Recognition of a bacterial antitoxin domain by an antibody Fv

This site on an antitoxin Xre/MbcA/ParS-like toxin-binding domain-containing protein from Gammaproteobacteria poses a problem of mixed chemistry. Its helices place aromatic and aliphatic side chains beside carboxylates, while its loops present methionine, histidine, proline and bare peptide groups. A binder must cover the nonpolar surface without depriving the polar groups of partners.

Target sequence: MVRDDARQRLLDAATGYFGSRKMAEEWINSPHMGLEGMTPQEMLNSGPSVEQIMDLVHQLEQGDAP

Starting Fv sequence: VH: QVQLQQSGTELVMPGASVKMSCKASGYTFKRSSMHWVKQRPGQGLEWIGSIRPSTGTASHNEKFKGKATLTVDESSSTAYMQLSSLTSEDSAVYFCSRTTGFISGLNYWGQGTSVTVSS VL: DIVLTQSPAILSVSPGERVSFSCRASQNIYIPLHWYQQRTNESPRLIIKYAEVLLSGIPSRFSGSGSGTDFTLSINSVESEDIADYYCQQSARFPLTFGGGTKLELK

A model of the two together, with the target as the first chain:
């Protein structure tokens, strides 16, 4: 129950942002400076709060909006 | 619309300091980090560092620690960069830039501030 | 630091030709690789994010590809307005780094 839903929500949001599931899968395993060099998958594995996960989901859903 | 308005051209003496500004409008200033980028004449782009307005926390390229000091004034939605101990190597155009969220590249850029260090 | 090596330094092409810009990373950076266009006396402009995603308002003749260490920006039919310097930039690790740039000019 803990984090399986979180991964799926990130992938769904990233698929919308990137326009493909392939890119979303690549993104979730890519280092990111906004996560201090961790990947989104590593962040998920670290036991993040629901708020941290949903912040990232919302950023992906907002896309490039100001 | 998002705008980043930078302060004007600086002509300065070696050994002096200069402080330039980047005034932001059209978005919530404290929600995006402000980045600074150097471009020497006829040269490429070099990242100096960034500052998070909500915390005042800066990250620097190691090359620019001690050279560049990054600050923000949240009440005026303005970011500042001070360059110290100026040499001819510091003659460049300096850009401020921000992301749209932390997952995008540098999507908005100021017009640049030209700094010329003369003897 | 991650070094981004762009090649060639200068591309000279005729209008309507296809052109490709190369960017190689010194280590695997996966997909946080971005492309910028900078016309003479202008600020840089983000045109491609995450190797492949075209920014809103950028003409569809621009495209990007790659992941890992080898990345390509392409223009499938060069127009005079495309005359600029092109830079790649990675955001996988601090410090952020740019490639040395490729100058596009028309014959």
């Amino acid at each position: 129950m803990v984090r399986d839903d979180a991964r799926q929500r990130l992938l769904d949001a990233a698929t919308g942002y990137f326009g493909s599931r392939k890119m979303a899968e690549e993104w979730i395993n890519s280092p990111h400076m906004g996560l201090e060099g961790m990947t989104p998958q590593e962040m998920l594995n670290s036991g993040p709060s629901v708020e941290q996960i949903m912040d990232l989901v919302h950023q992906l859903e907002q896309g490039d909006a100001p | 619309q998002v705008q980043l308005q930078q302060s004007g051209t600086e002509l300065v003496m070696p050994g002096a300091s200069v402080k330039m500004s980047c005034k932001a409008s059209g978005y919530t200033f404290k929600r995006s980090s402000m980045h600074w980028v150097k471009q020497r004449p006829g040269q490429g782009l070099e990242w100096i560092g960034s500052i998070r307005p909500s915390t005042g926390t800066a990250s620097h390229n190691e090359k620019f620690k001690g050279k560049a000091t990054l600050t923000v004034d949240e009440s005026s939605s303005t970011a500042y960069m001070q360059l110290s101990s100026l040499t001819s190597e510091d003659s460049a155009v300096y850009f401020c830039s921000r992301t749209t969220g932390f997952i995008s590249g540098l999507n908005y850029w100021g017009q640049g501030t030209s700094v010329t260090v003369s003897s | 630091d991650i070094v981004l090596t762009q090649s060639p330094a200068i591309l000279s092409v005729s209008p309507g030709e296809r052109v490709s810009f190369s960017c190689r990373a010194s280590q695997n950076i996966y997909i946080p690789l971005h492309w910028y266009q900078q016309r003479t006396n202008e600020s840089p402009r983000l045109i491609i994010k995450y190797a492949e995603v075209l920014l809103s308002g950028i003409p569809s003749r621009f495209s990007g590809s790659g992941s890992g260490t080898d990345f390509t920006l392409s223009i499938n039919s060069v127009e005079s307005e495309d005359i600029a310097d092109y830079y790649c930039q990675q955001s996988a690790r601090f410090p952020l780094t740019f490639g040395g740039g490729t100058k596009l000019e028309l014959k």

All structures and effects on binding described here come from prediction, not from experiment. Binder residues carry the prefix H: (heavy chain) or L: (light chain), and target residues carry none. Numbering is sequential along each chain and follows no antibody scheme. Each design is compared with the parent sequence, the best one up to that point.

Design 1. The substitution is L:isoleucine 29 to valine, at a CDR-L1 position that only grazes Pro31. It is predicted to be beneficial and enters the parent sequence. Valine makes no steady target contact, while H:Phe102 loses contact with His32 and H:Ser104 loses its hydrogen bond to Asp64. These changes do not explain the gain.

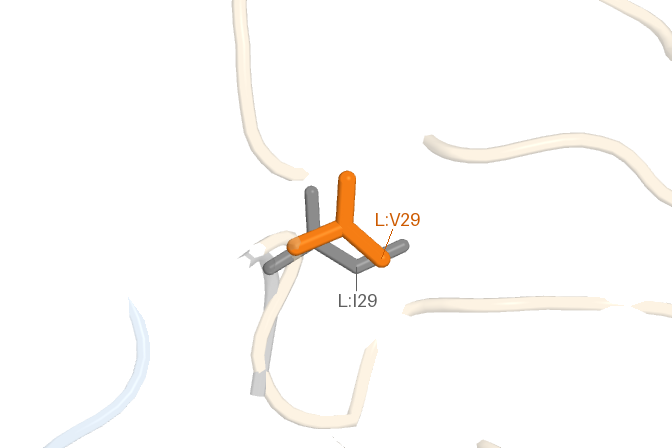
L:isoleucine 29 to valine, with the old side chain gray and the new one orange; target residues, blue in close-ups, are too distant to appear here. Each close-up shows one of several predicted models, with close polar atoms joined by dashes; the discussion ignores those that don't recur across predictions.

Design 2. In CDR-L3, L:serine 91 to tyrosine enlarges a residue whose backbone hydrogen-bonds to that of Met33. Predicted affinity decreases sharply. The complex cannot be modelled with confidence, so a poor fit of the ring among its present neighbors is only a conjecture.

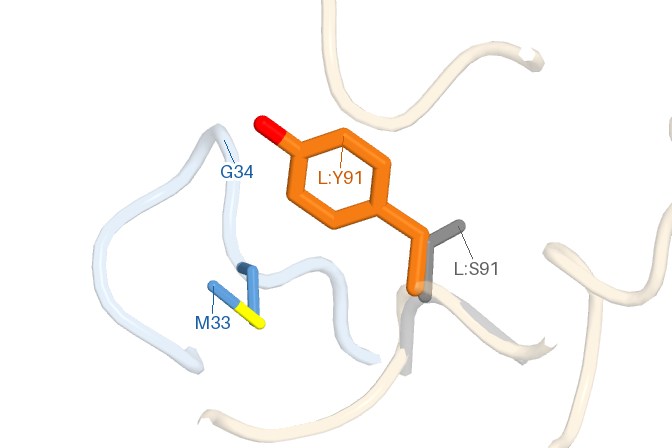
L:serine 91 to tyrosine, overlaid on the parent's pose beside Met33 and Gly34.

Design 3. This design combines H:threonine 100 to leucine, L:serine 91 to tyrosine, L:arginine 93 to serine and L:leucine 96 to alanine. In the parent, H:Thr100 rests against Asp64, L:Ser91 and L:Leu96 engage Met33, and L:Arg93 skims Pro31 and Met33. The combination is computed to be strongly unfavorable. Again no reliable binding geometry emerges, so the added substitutions evidently do not rescue L:Tyr91.

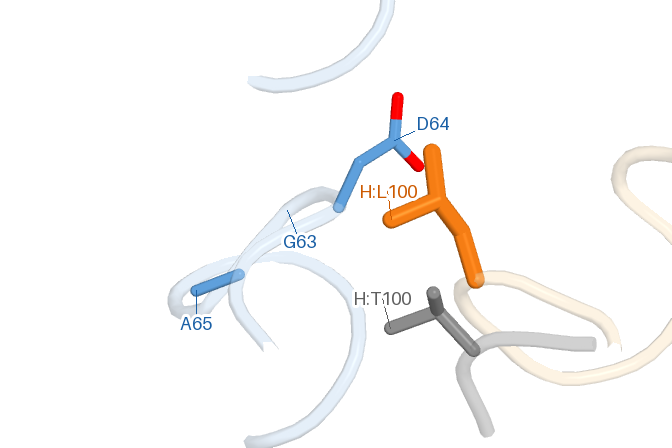
H:threonine 100 to leucine, overlaid on the parent's pose near Gly63, Asp64 and Ala65.

Design 4. L:tyrosine 30 to serine removes a CDR-L1 ring that lies against the target's Ser30 and Pro31. Computed binding goes down. The new serine hydrogen-bonds to Ser30 but no longer reaches Pro31, which suggests that in this setting the polar contact does not repay the lost packing.

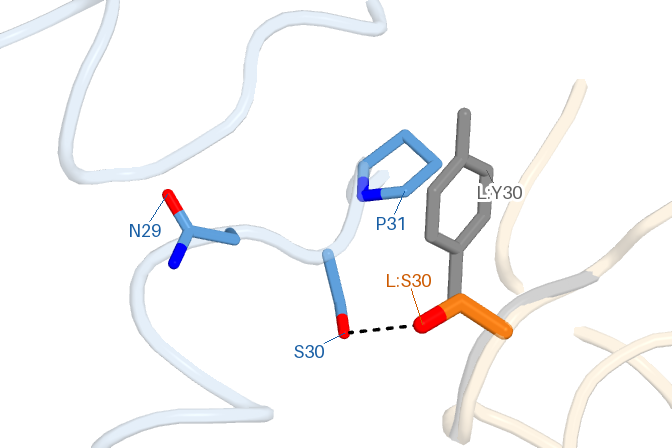
L:tyrosine 30 to serine, with the target's Asn29, Ser30 and Pro31.

Design 5. The substitutions are H:tyrosine 27 to phenylalanine, L:isoleucine 31 to phenylalanine, L:leucine 55 to valine and L:leucine 96 to asparagine. The original residues touch, respectively, Pro66, the Glu26 and Trp27 pair, Asp64 (lightly) and Met33. The predicted effect is negative. L:Phe31 extends onto Phe18 and Met23, H:Phe27 and L:Asn96 keep the same partners, and L:Val55 loses contact. An amide against nonpolar Met33 may be costly, but no single cause is isolated.

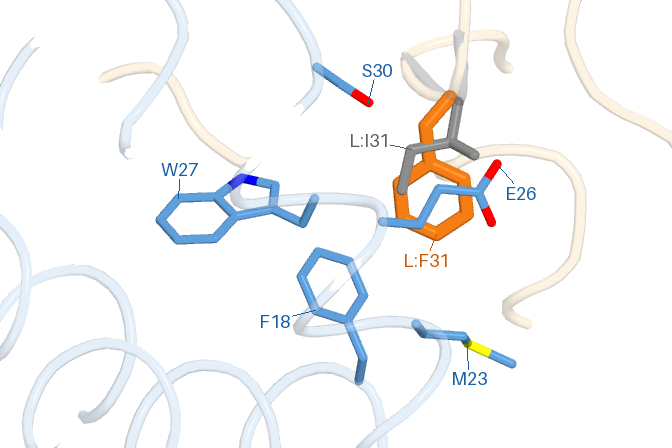
L:isoleucine 31 to phenylalanine, with Phe18, Met23, Glu26, Trp27 and Ser30.

Design 6. L:isoleucine 31 to asparagine changes the residue lying on Glu26 and Trp27 to a polar one of similar size. This is predicted to be highly deleterious. Asparagine keeps both contacts and adds a hydrogen bond to Ser30. The likely penalty is the removal of water from an amide beside the tryptophan ring, a cost that a hydrocarbon avoids.

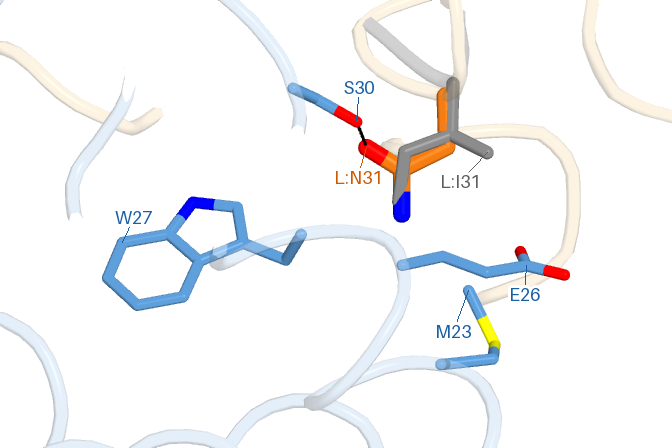
L:isoleucine 31 to asparagine, with Met23, Glu26, Trp27 and Ser30.

Design 7. H:phenylalanine 102 to tyrosine accompanies L:tyrosine 30 to glycine, L:serine 91 to tyrosine and L:phenylalanine 94 to serine. In the parent, H:Phe102 of CDR-H3 covers Gly34, Leu35, Leu56 and Gln59, L:Tyr30 covers Ser30 and Pro31, and the other two engage Met33. Predicted affinity increases, and all four substitutions are carried forward. The H:Tyr102 backbone gains a hydrogen bond to His32, and L:Tyr91 lies against His32 and Met33. New backbone hydrogen bonds also link L:Ile31 to Ser30 and L:Ala92 to Met33. The smaller L:Gly30 and L:Ser94 may make room for the previously unfavorable L:Tyr91 and let the loops approach closely, although the credit belongs to the group.

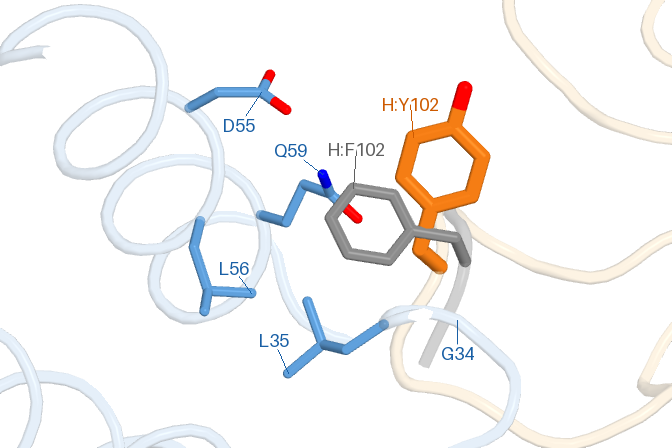
H:phenylalanine 102 to tyrosine, with Gly34, Leu35, Asp55, Leu56 and Gln59.

Design 8. L:tyrosine 50 to asparagine replaces a CDR-L2 ring that sits among Tyr17, Phe18, Trp27 and His32 and hydrogen-bonds to the histidine. Computed binding goes down steeply. Asparagine retains only Phe18, apparently being too short to fill this aromatic cluster or reach His32.

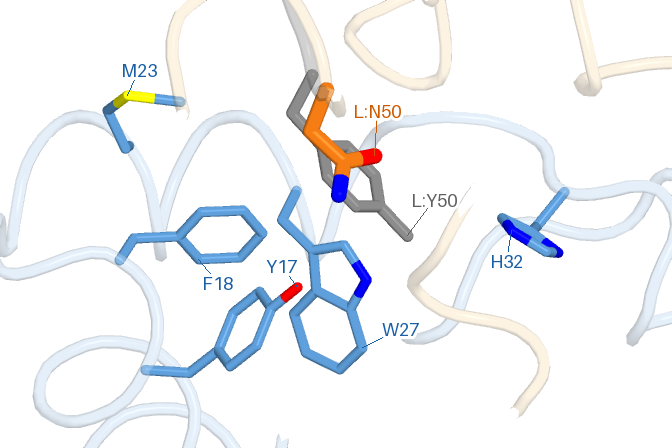
L:tyrosine 50 to asparagine, with Tyr17, Phe18, Met23, Trp27 and His32.

Design 9. H:asparagine 107 to arginine joins L:tyrosine 50 to methionine, L:glutamate 52 to valine and L:arginine 93 to valine. The original residues meet Asp64 (lightly), the aromatic cluster, Met23 and Pro31, respectively. The design is computed to be unfavorable. L:Met50 touches only Phe18, L:Val52 covers Phe18 and Met23, and H:Arg107 and L:Val93 make only glancing contact. Loss of the tyrosine is a plausible cause, given design 8.

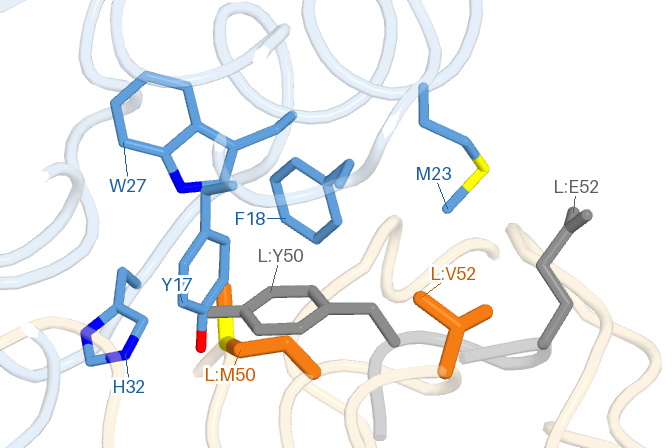
L:tyrosine 50 to methionine and L:glutamate 52 to valine, with Tyr17, Phe18, Met23, Trp27 and His32.

Design 10. The substitutions are H:isoleucine 103 to leucine, H:tyrosine 108 to phenylalanine, L:lysine 49 to tryptophan and L:tyrosine 91 to phenylalanine. H:Ile103 contacts Tyr17, His32 and Leu60, H:Tyr108 brushes Asp64 and Pro66, and L:Tyr91 meets His32 and Met33. The framework residue L:Lys49 hydrogen-bonds to Tyr17 and forms a salt bridge with Asp64. The predicted effect is strongly negative. Tryptophan touches Tyr17 and Pro66 but makes neither polar bond, H:Leu103 and L:Phe91 lose His32, and H:Phe108 disengages. Loss of the lysine's bonds or the His32 contacts may be responsible, and a new salt bridge from H:Arg98 to Asp64 does not compensate.

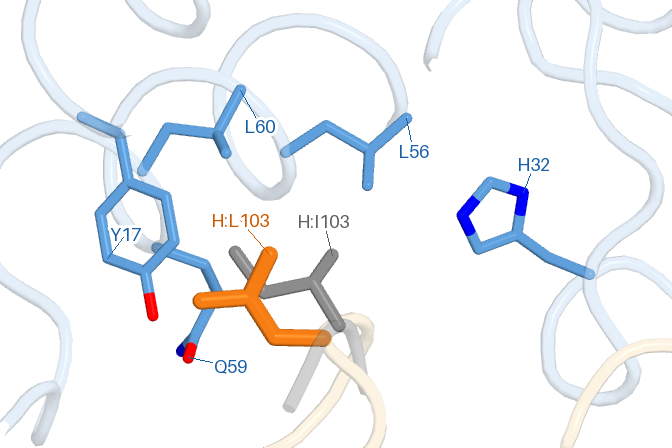
H:isoleucine 103 to leucine, with Tyr17, His32, Leu56, Gln59 and Leu60.

Design 11. H:tyrosine 108 to aspartate alters the CDR-H3 residue that brushes Asp64 and Pro66. It is predicted to be neutral, and the parent sequence stands. Aspartate makes no lasting target contact, suggesting that the ring contributes little.

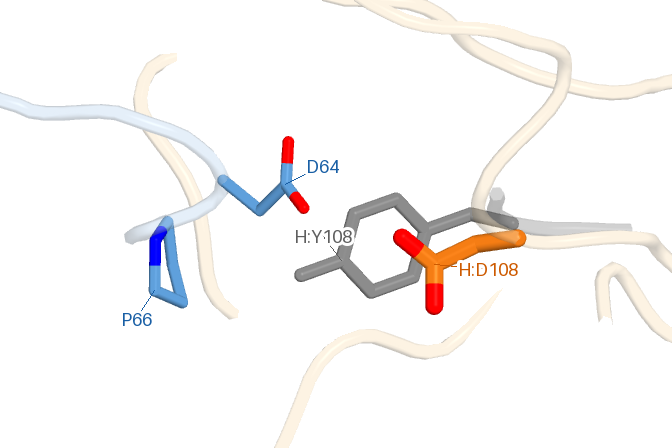
H:tyrosine 108 to aspartate, with Asp64 and Pro66.

Design 12. H:serine 104 to aspartate adds charge at a CDR-H3 position in slight contact with Tyr17 and Asp64. Predicted affinity is essentially unchanged, and serine stays. The aspartate hydrogen-bonds to Tyr17 but lies near Asp64, so attraction and repulsion may cancel.

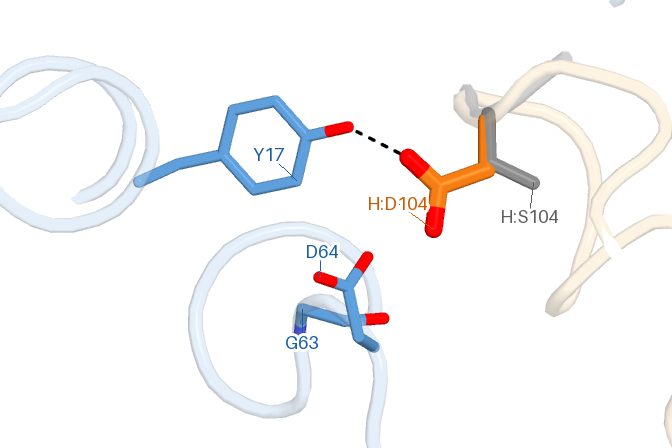
H:serine 104 to aspartate, with Tyr17, Gly63 and Asp64.

Design 13. H:tyrosine 102 to aspartate replaces a residue that rests on Gly34 and Gln59 and bonds through its backbone to His32 and Gln59. Computed binding holds level, and tyrosine stays. Aspartate loses Gly34 and His32 but hydrogen-bonds to Gln59 through both backbone and side chain, perhaps an even exchange.

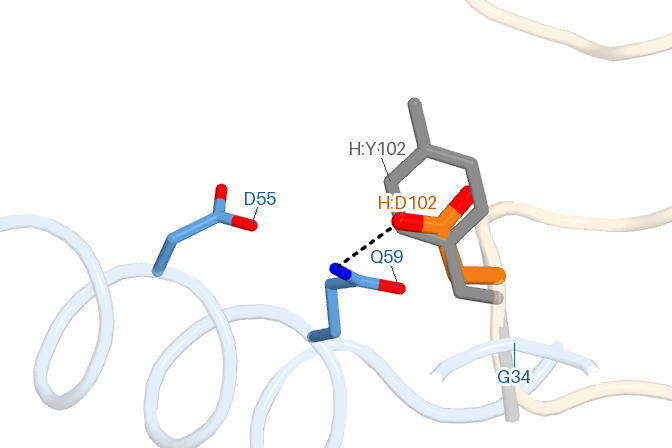
H:tyrosine 102 to aspartate, with Gly34, Asp55 and Gln59.

Design 14. H:asparagine 107 to serine shortens a CDR-H3 residue that just reaches Asp64. The predicted effect is negligible, and the substitution is not kept. Serine has no steady target partner, consistent with a peripheral position.

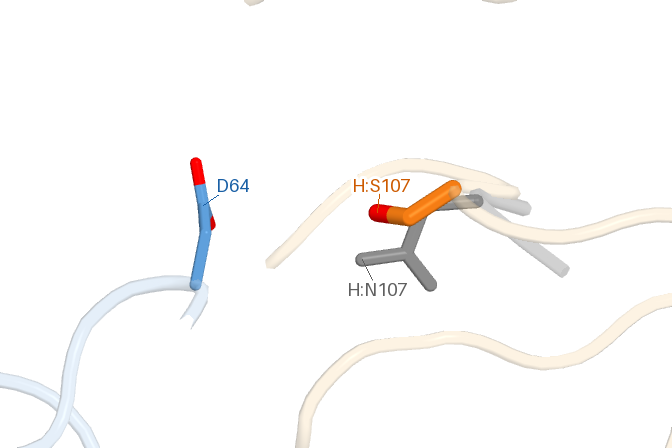
H:asparagine 107 to serine, with Asp64.

Design 15. L:tyrosine 91 to serine restores the starting residue, removing the ring from His32 and Met33. The reversal is predicted to be neutral, and tyrosine stays. Serine preserves the backbone hydrogen bond to Met33, so the ring appears dispensable and is unlikely to account for the gain in design 7.

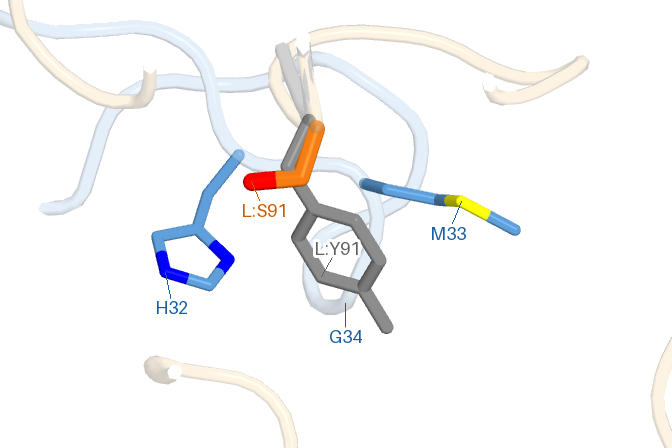
L:tyrosine 91 to serine, with His32, Met33 and Gly34.

Design 16. H:threonine 57 to glutamate changes a CDR-H2 residue with no steady target contact. It is computed to be favorable and is retained. Glutamate makes no steady contact either, and the only new feature is L:Glu52 approaching the like-charged Glu26. The contacts therefore leave the gain unexplained.

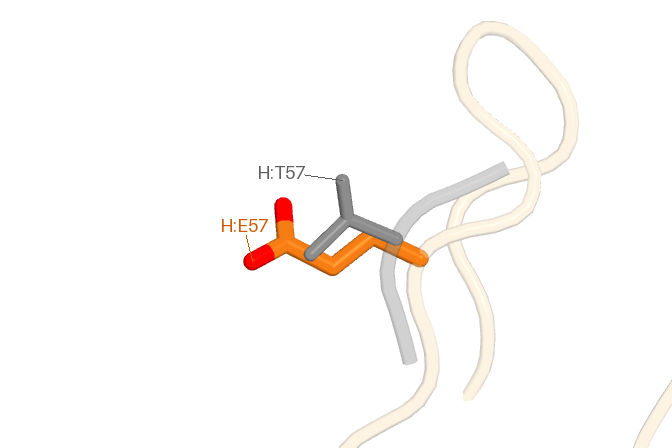
H:threonine 57 to glutamate, with no target residue near enough to be drawn.

Design 16 is the best overall, and its predicted binding is far better than that of the starting Fv. It carries H:Glu57, H:Tyr102, L:Val29, L:Gly30, L:Tyr91 and L:Ser94.

Final Fv sequence: VH: QVQLQQSGTELVMPGASVKMSCKASGYTFKRSSMHWVKQRPGQGLEWIGSIRPSTGEASHNEKFKGKATLTVDESSSTAYMQLSSLTSEDSAVYFCSRTTGYISGLNYWGQGTSVTVSS VL: DIVLTQSPAILSVSPGERVSFSCRASQNVGIPLHWYQQRTNESPRLIIKYAEVLLSGIPSRFSGSGSGTDFTLSINSVESEDIADYYCQQYARSPLTFGGGTKLELK

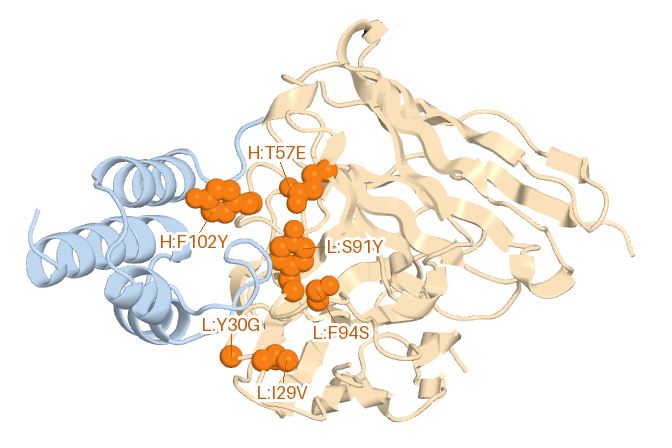
The final complex, with the target pale blue, the binder pale orange and the side chains that differ from the start as orange spheres.

Against this target, the predictions most clearly favor L:Tyr50, which fills the aromatic cluster while hydrogen-bonding to His32, and nonpolar L:Ile31 beside Trp27. Evidence from a combined design also supports keeping cationic L:Lys49 at Tyr17 and Asp64, and branched H:Ile103 against Tyr17 and Leu60. The target loop from Ser30 to Met33 appears to be held largely by backbone hydrogen bonds, with small L:Gly30 and L:Ser94 favored as part of a group. H:102 accepts tyrosine or aspartate, and H:104, H:107 and H:108 tolerate the single substitutions tried. The predictions disfavor asparagine at L:31 or L:50, serine alone in place of L:Tyr30, and tyrosine at L:91 without the changes that accompany it in design 7. They give no support to trading a well-placed nonpolar side chain for an extra hydrogen bond on CDR-L1.